The target was the S1 motif domain of polyribonucleotide nucleotidyltransferase from Chromohalobacter salexigens.

Target sequence: GKLYRGTVARITDFGAFVTFMPGTDGLVHISQIVPERVNDVRDYLSEGQEVIVKVLDIDNRNRVKLSIK

Starting minibinder, 78 residues: MSDEDIIRLVEHLLFHYFPKDRELDELAETVLAGGSAERFLRRFLRKGIETMEEDDLRKFVRLLKDYRRAILRRRAAQ

This is the structural model for those sequences.
Amino acid sequence: GKLYRGTVARITDFGAFVTFMPGTDGLVHISQIVPERVNDVRDYLSEGQEVIVKVLDIDNRNRVKLSIK
Amino acid sequence: MSDEDIIRLVEHLLFHYFPKDRELDELAETVLAGGSAERFLRRFLRKGIETMEEDDLRKFVRLLKDYRRAILRRRAAQ
């Protein structure tokens, strides 16, 4: 997976959507933010925050799996 | 969360948990038919493919119920 500079677009209880290309986002699952257990995504990420993400997988429906770790 | 946000989130979570597993289709069919997502997920976890903590499982089951309602509302509006 390539590394991209992205912006946190939306925080959910299960992770965060990050926009890493114009018109394109993916999900950083809550397990992919830091190595240890995260109980609240908002303890680590905020909407509008710039992050570096790695693309782990893309499926044939354009769902993108991202990691910050 | 809007219905569209719920649908998008669930579809990404299914990709995260079941990336190349035919059980993805079975779970989606079970949820849409009104079946027990909790029973399906607990069976899946016992098979050792992926482990969720109990609190995460409960949250995901609740989200899948919201997903079912969101999909049904979308279909009724078409």
């Amino acid at each position: 997976g390539k590394l991209y500079r992205g912006t946190v677009a939306r925080i959910t209880d299960f992770g965060a959507f990050v926009t890493f290309m114009p018109g394109t986002d993916g999900l950083v699952h809550i397990s992919q933010i830091v190595p240890e257990r995260v109980n609240d995504v908002r303890d680590y990420l905020s909407e509008g925050q710039e992050v570096i993400v790695k693309v782990l997988d893309i499926d044939n429906r354009n769902r993108v799996k991202l990691s910050i770790k | 969360m809007s219905d569209e946000d719920i649908i998008r989130l669930v579809e990404h979570l299914l990709f995260h948990y079941f990336p190349k597993d035919r059980e993805l289709d079975e779970l989606a069919e079970t949820v849409l038919a009104g079946g027990s997502a909790e029973r399906f997920l607990r069976r899946f976890l016992r098979k050792g493919i992926e482990t969720m903590e109990e609190d995460d499982l409960r949250k995901f089951v609740r989200l899948l119920k919201d997903y079912r309602r969101a999909i049904l509302r979308r279909r009724a509006a078409q």

All structures and binding effects described here were predicted by computation, not measured at the bench.

Consider p.Leu13Pro with p.Phe15Tyr, which greatly worsened predicted binding. In binder helix 1, Leu13 had rested on target Phe14 and Leu27, and Phe15 on the target strands around Asp57 and Arg63. The candidate could not be placed reliably on the target. Proline probably disrupted the helix, though its effect was not separated from the tyrosine's.

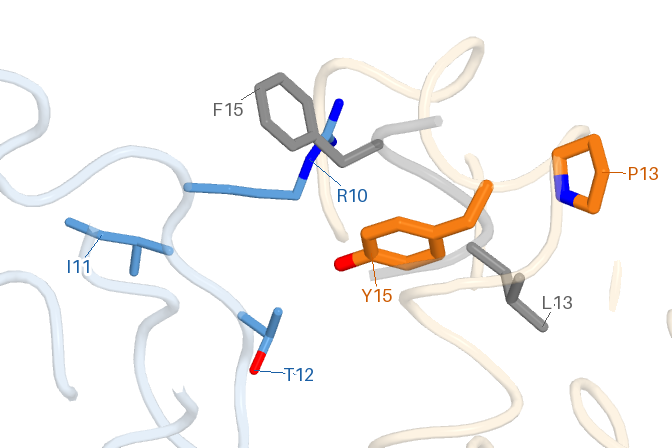
The p.Leu13Pro and p.Phe15Tyr sites, with the old binder superposed on the new pose: old side chains gray, new ones orange, and target Arg10, Ile11 and Thr12 blue. Only one of the repeated predictions is pictured each time, with dashes for its possible hydrogen bonds; the description keeps to bonds found in a majority of the models.

The substitution p.Arg8Met was worth a look, because it hardly moved predicted binding. Methionine kept this helix 1 position against target Phe17 but gave up the salt bridge to target Asp25, while the binder's own Asp25 gained one to target Arg61. The lost bridge seemed dispensable or compensated, and the starting design remained the current lead.

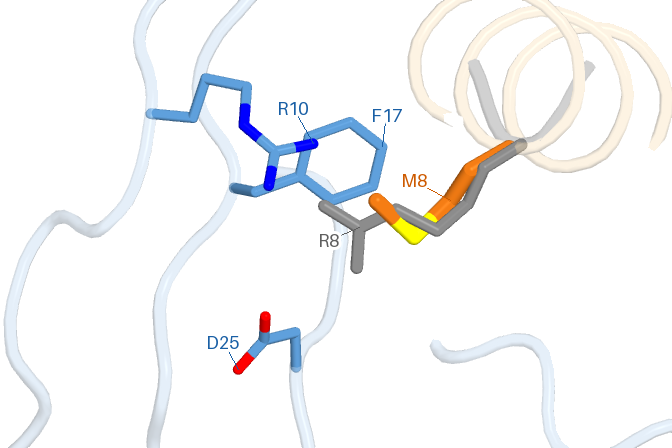
The p.Arg8Met site with target Arg10, Phe17 and Asp25.

For p.Glu23Asp with p.Asp56Ile, the computed call was better binding. In helix 4, position 56 traded a salt bridge to target Arg37 for packing on target Phe14. Binder Leu9 also reached that ring, and binder Lys59 met target Asp13. Covering an aromatic loop residue with hydrophobic side chains plausibly helped, although position 23, in helix 2 and without lasting target contact, may have contributed. This candidate became the current lead.

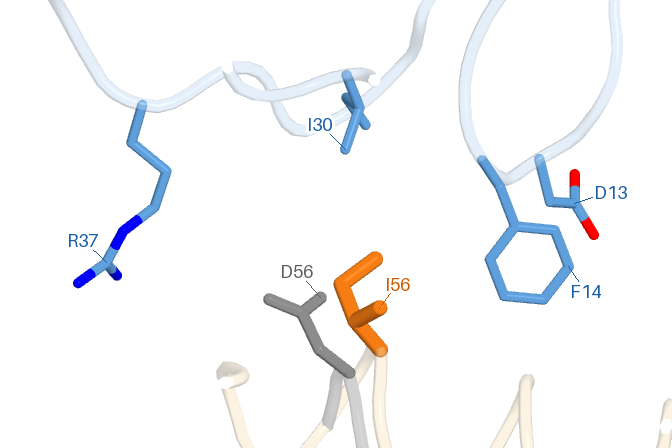
The p.Asp56Ile site with target Asp13, Phe14, Ile30 and Arg37.

When p.Glu50Ile was assessed, the binder far outperformed the current lead in predicted binding. Neither side chain at this loop position held a steady contact with the target, so the contacts did not explain the gain. The substitution was carried forward.

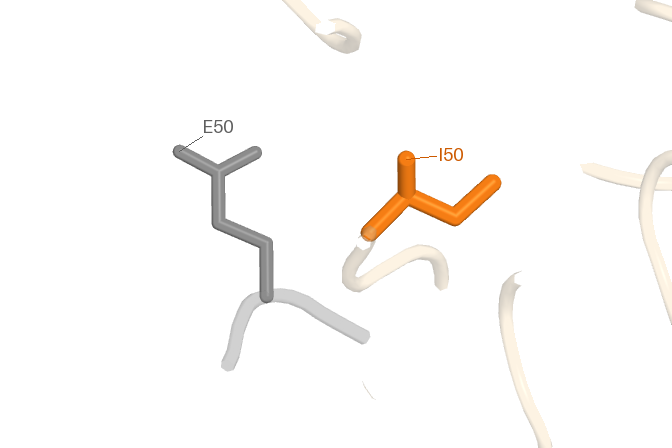
The p.Glu50Ile site, with the old binder superposed on the new pose and no target residue near enough to draw.

Applied together, p.Arg8Gln, p.Glu53Asp and p.Asp55Lys were predicted to be neutral for binding. Gln8 stayed on target Phe17 and exchanged the bridge to target Asp25 for a hydrogen bond to target Arg10. In the binder's loop, the shorter Asp53 still paired with target Arg37 but no longer packed against it, while Lys55 in helix 4 lost its pairing with that arginine. Small effects may have cancelled, and none of the three was kept.

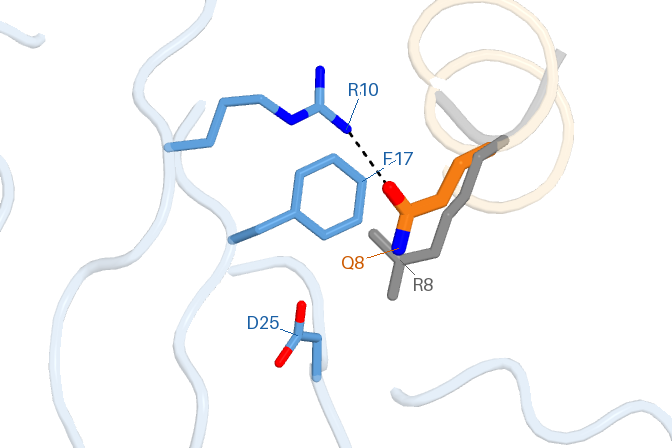
The p.Arg8Gln site with target Arg10, Phe17 and Asp25.

The p.Asp55Leu variant, set against the current lead, was a weaker binder in the prediction. Leucine lost the salt bridge to target Arg37 and made no contact in return. Lysine had lost the same bridge without a net penalty, so either its companion substitutions compensated or this position tolerated a polar side chain better than a greasy one.

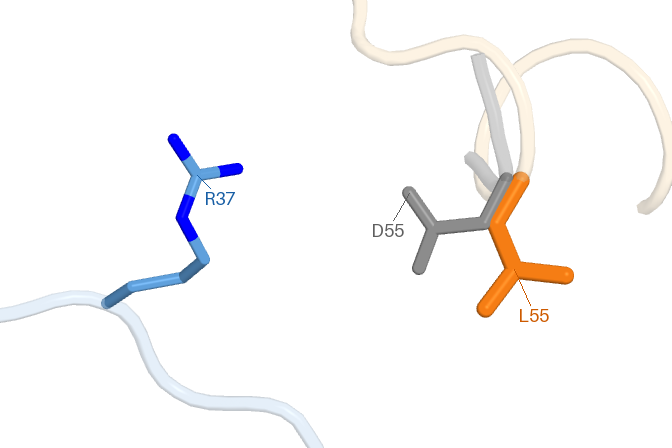
The p.Asp55Leu site with target Arg37.

Consider next p.Met1Thr, p.His16Asp and p.Ile56Glu, which together sharply worsened modelled binding. In helix 1, Asp16 still touched target His29 and reached target Lys65, but lacked the histidine's hydrogen bond to His29. Glu56 made its own hydrogen bond to His29 while placing a charge against target Phe14. Binder Leu9 lost Phe14, and binder Lys59 lost target Asp13. Position 1 had no stable contact either way, so the new carboxylates were the likelier culprits, though neither was tested alone.

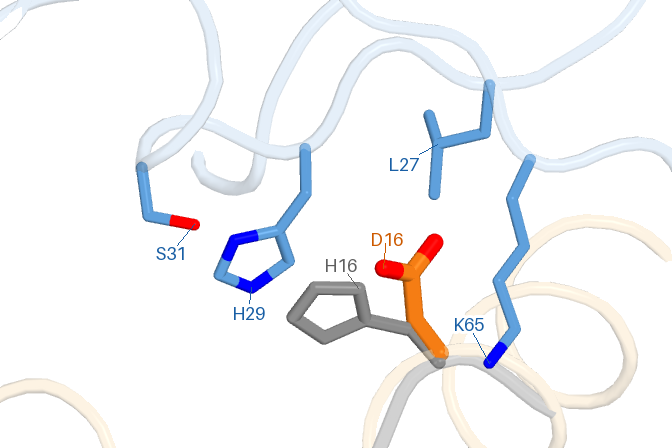
The p.His16Asp site with target Leu27, His29, Ser31 and Lys65.

The substitution p.Leu9Met deserved a look, because it severely impaired predicted binding. From helix 1, both side chains lay against target Thr12, Phe14 and Phe17, so the contacts alone offered no explanation. Branched leucine may have fitted this patch more snugly than the longer, more flexible methionine.

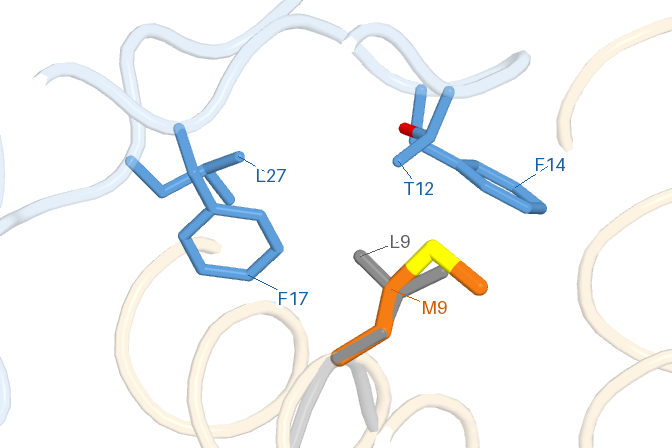
The p.Leu9Met site with target Thr12, Phe14, Phe17 and Leu27.

For p.Lys59Trp, the computed call was much worse binding. Lys59 in helix 4 had lain along target Asp13 and Phe14, whereas the tryptophan candidate had no trustworthy docked arrangement. A slender, positively charged side chain presumably suited that acidic and aromatic loop better than a bulky indole.

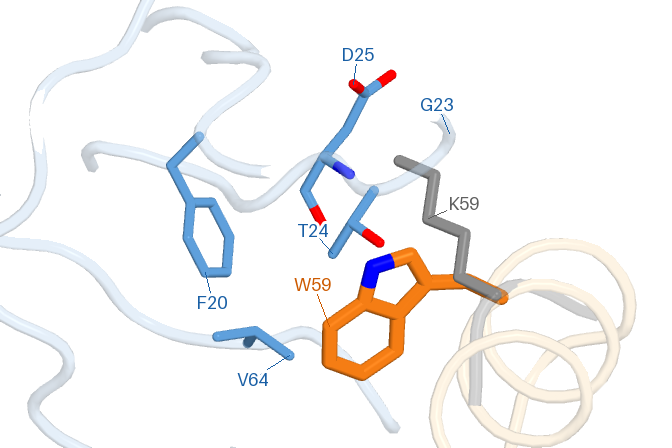
The p.Lys59Trp site, with the old binder superposed on the new pose, and target Phe20, Gly23, Thr24, Asp25 and Val64.

With p.Glu11Asp and p.His12Gln assessed together, the binder underperformed the current lead in modelled binding. Both helix 1 positions kept their partners: Asp11 retained the backbone hydrogen bond to target Arg63, and Gln12 sat against target Phe17, Leu27 and Arg63. The contacts left the loss unexplained, though the flat histidine ring or the longer reach of glutamate may have mattered.

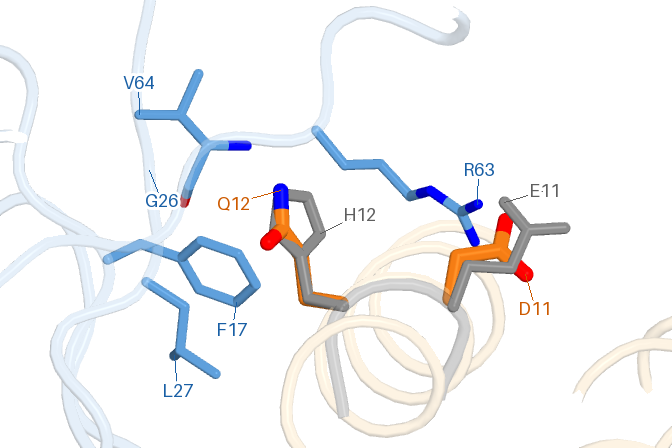
The p.Glu11Asp and p.His12Gln sites with target Phe17, Leu27, Arg63 and Val64.

Applied to this binder, p.Arg8Asp, p.Leu24Gly and p.Glu26Asp were predicted to benefit binding. Asp8 stayed on target Phe17 without the bridge to target Asp25, and positions 24 and 26 in helix 2 had no persistent target contact before or after. Along helix 1, Asp5 gained packing on target Arg10, Glu11 a salt bridge to target Arg63, and His12 a hydrogen bond to the backbone of target Val64. The helix seemed to have settled more favorably, though no single substitution could be credited. All three entered the current lead.

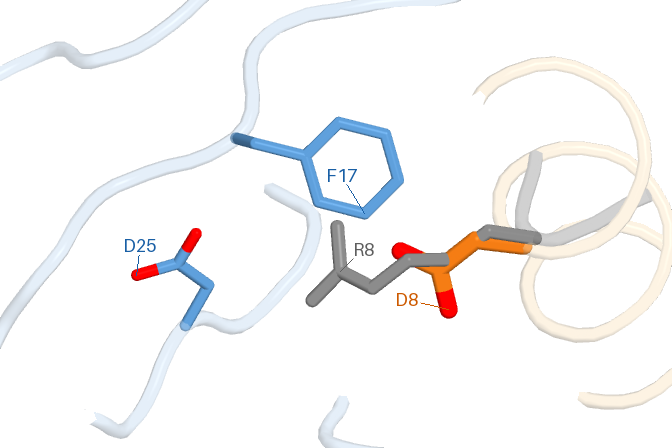
The p.Arg8Asp site with target Phe17 and Asp25.

The p.Phe15Val variant, set against that new lead, was predicted to be a far weaker binder. The phenylalanine had spanned target Asp57, Asp59, Arg63, Val64 and Lys65, with a backbone hydrogen bond to Lys65. Valine lost that bond and no longer reached Asp57 or Val64, and binder Asp5 and Asp8 lost packing too. A small, beta-branched residue apparently could not cover these strands as the ring had.

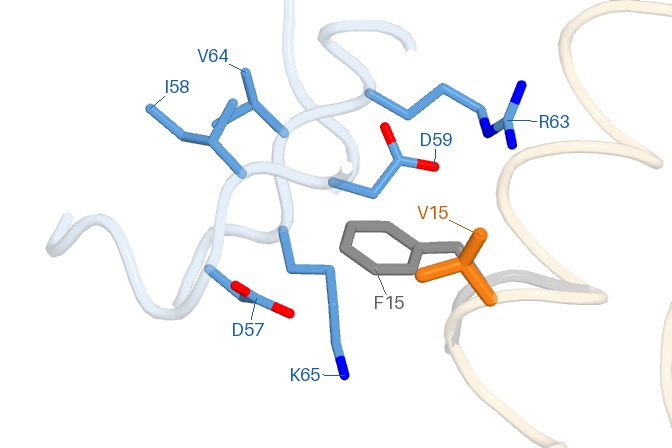
The p.Phe15Val site with target Asp57, Ile58, Asp59, Arg63, Val64 and Lys65.

Consider p.Asp8Gln, which left predicted binding essentially alone. Glutamine leaned on target Phe17 just as aspartate had, and was not adopted. This tolerance suggested that the earlier three-substitution gain had not depended on a negative charge at position 8.

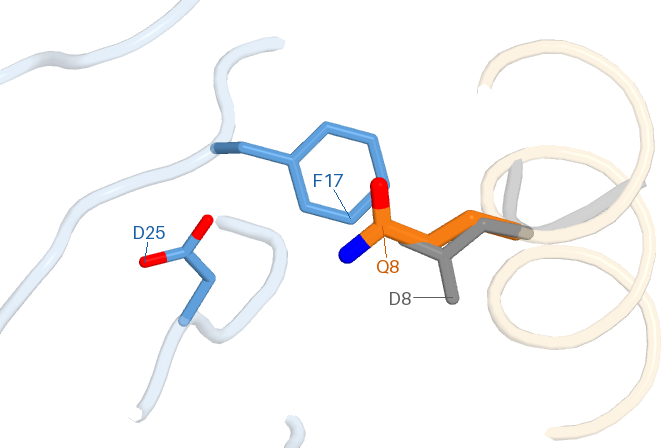
The p.Asp8Gln site with target Phe17 and Asp25.

The pair p.Lys20Glu and p.Arg62Lys merited a look, because it did not appreciably shift computed binding. Neither loop position 20 nor position 62 in helix 4 engaged the target steadily, before or after, which probably explained why even a charge reversal was tolerated. The current lead stood.

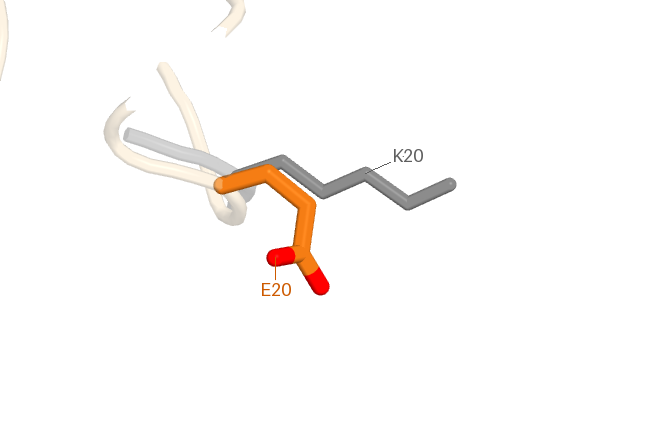
The p.Lys20Glu site, with no target residue near enough to draw.

For p.Leu13Phe, the predicted call was far worse binding. The new ring still met target Phe14, but binder Phe60 lost its contact with that residue, binder Lys59 left target Asp13, and binder His16 lost its hydrogen bond to target His29. The extra bulk seemed to have pushed its neighbors out of place.

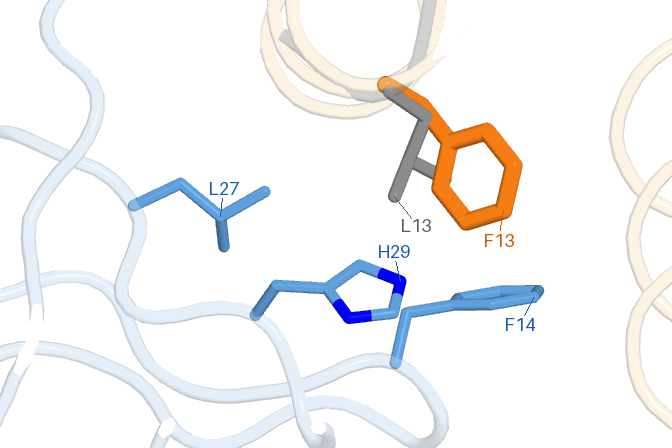
The p.Leu13Phe site with target Phe14, Leu27 and His29.

When p.Phe15Trp and p.Phe60Trp were assessed, the binder fell far short of the current lead in predicted binding. Trp15 covered the same target strands and added Ile58, but lost the backbone hydrogen bond to Lys65. Trp60 in helix 4 remained on target Phe14. Binder His12 lost its bond to target Val64, and binder Asp21 lost its bridge to target Arg63, though it also escaped the like charge of target Asp59. Either indole, or both, may have been too large.

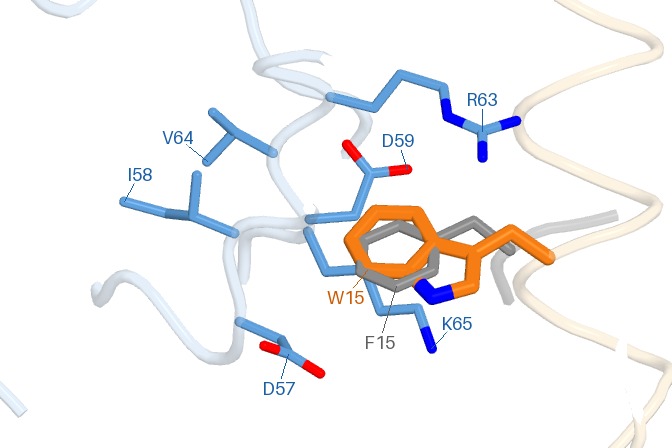
The p.Phe15Trp site with target Asp57, Ile58, Asp59, Arg63, Val64 and Lys65.

The best design overall carried p.Arg8Asp, p.Glu23Asp, p.Leu24Gly, p.Glu26Asp, p.Glu50Ile and p.Asp56Ile. Its interface was modelled with confidence, and it was predicted to bind far better than the starting design.

Final sequence: MSDEDIIDLVEHLLFHYFPKDRDGDDLAETVLAGGSAERFLRRFLRKGIITMEEDILRKFVRLLKDYRRAILRRRAAQ

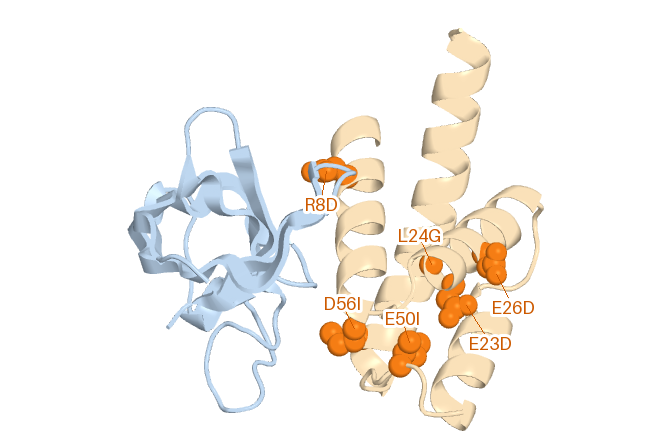
The whole final complex, with the target pale blue, the binder pale orange and side chains that differ from the start as orange spheres.

The predictions favored a binder that surrounded target Phe14 with closely fitted hydrophobic side chains, namely Leu9, Leu13, Ile56, Phe60 and Leu63, with Lys59 alongside. In helix 1 they favored Phe15 across the target strands bearing Asp57 and Lys65, His12 against target Phe17, Leu27 and Val64, and His16 and Tyr17 hydrogen-bonded to target His29, although neither histidine was varied alone and Tyr17 was never changed. Acidic binder residues at 5, 11, 21, 25, 53 and 55 met the target's arginines. Position 8 was permissive, and isoleucine was strongly preferred to glutamate at 50 despite making no steady contact. The predictions argued against methionine at 9, valine at 15, leucine at 55 and larger rings at 13 or 59. From combined substitutions only, they also disfavored proline in helix 1, acids at 16 and 56, and tryptophans at 15 and 60.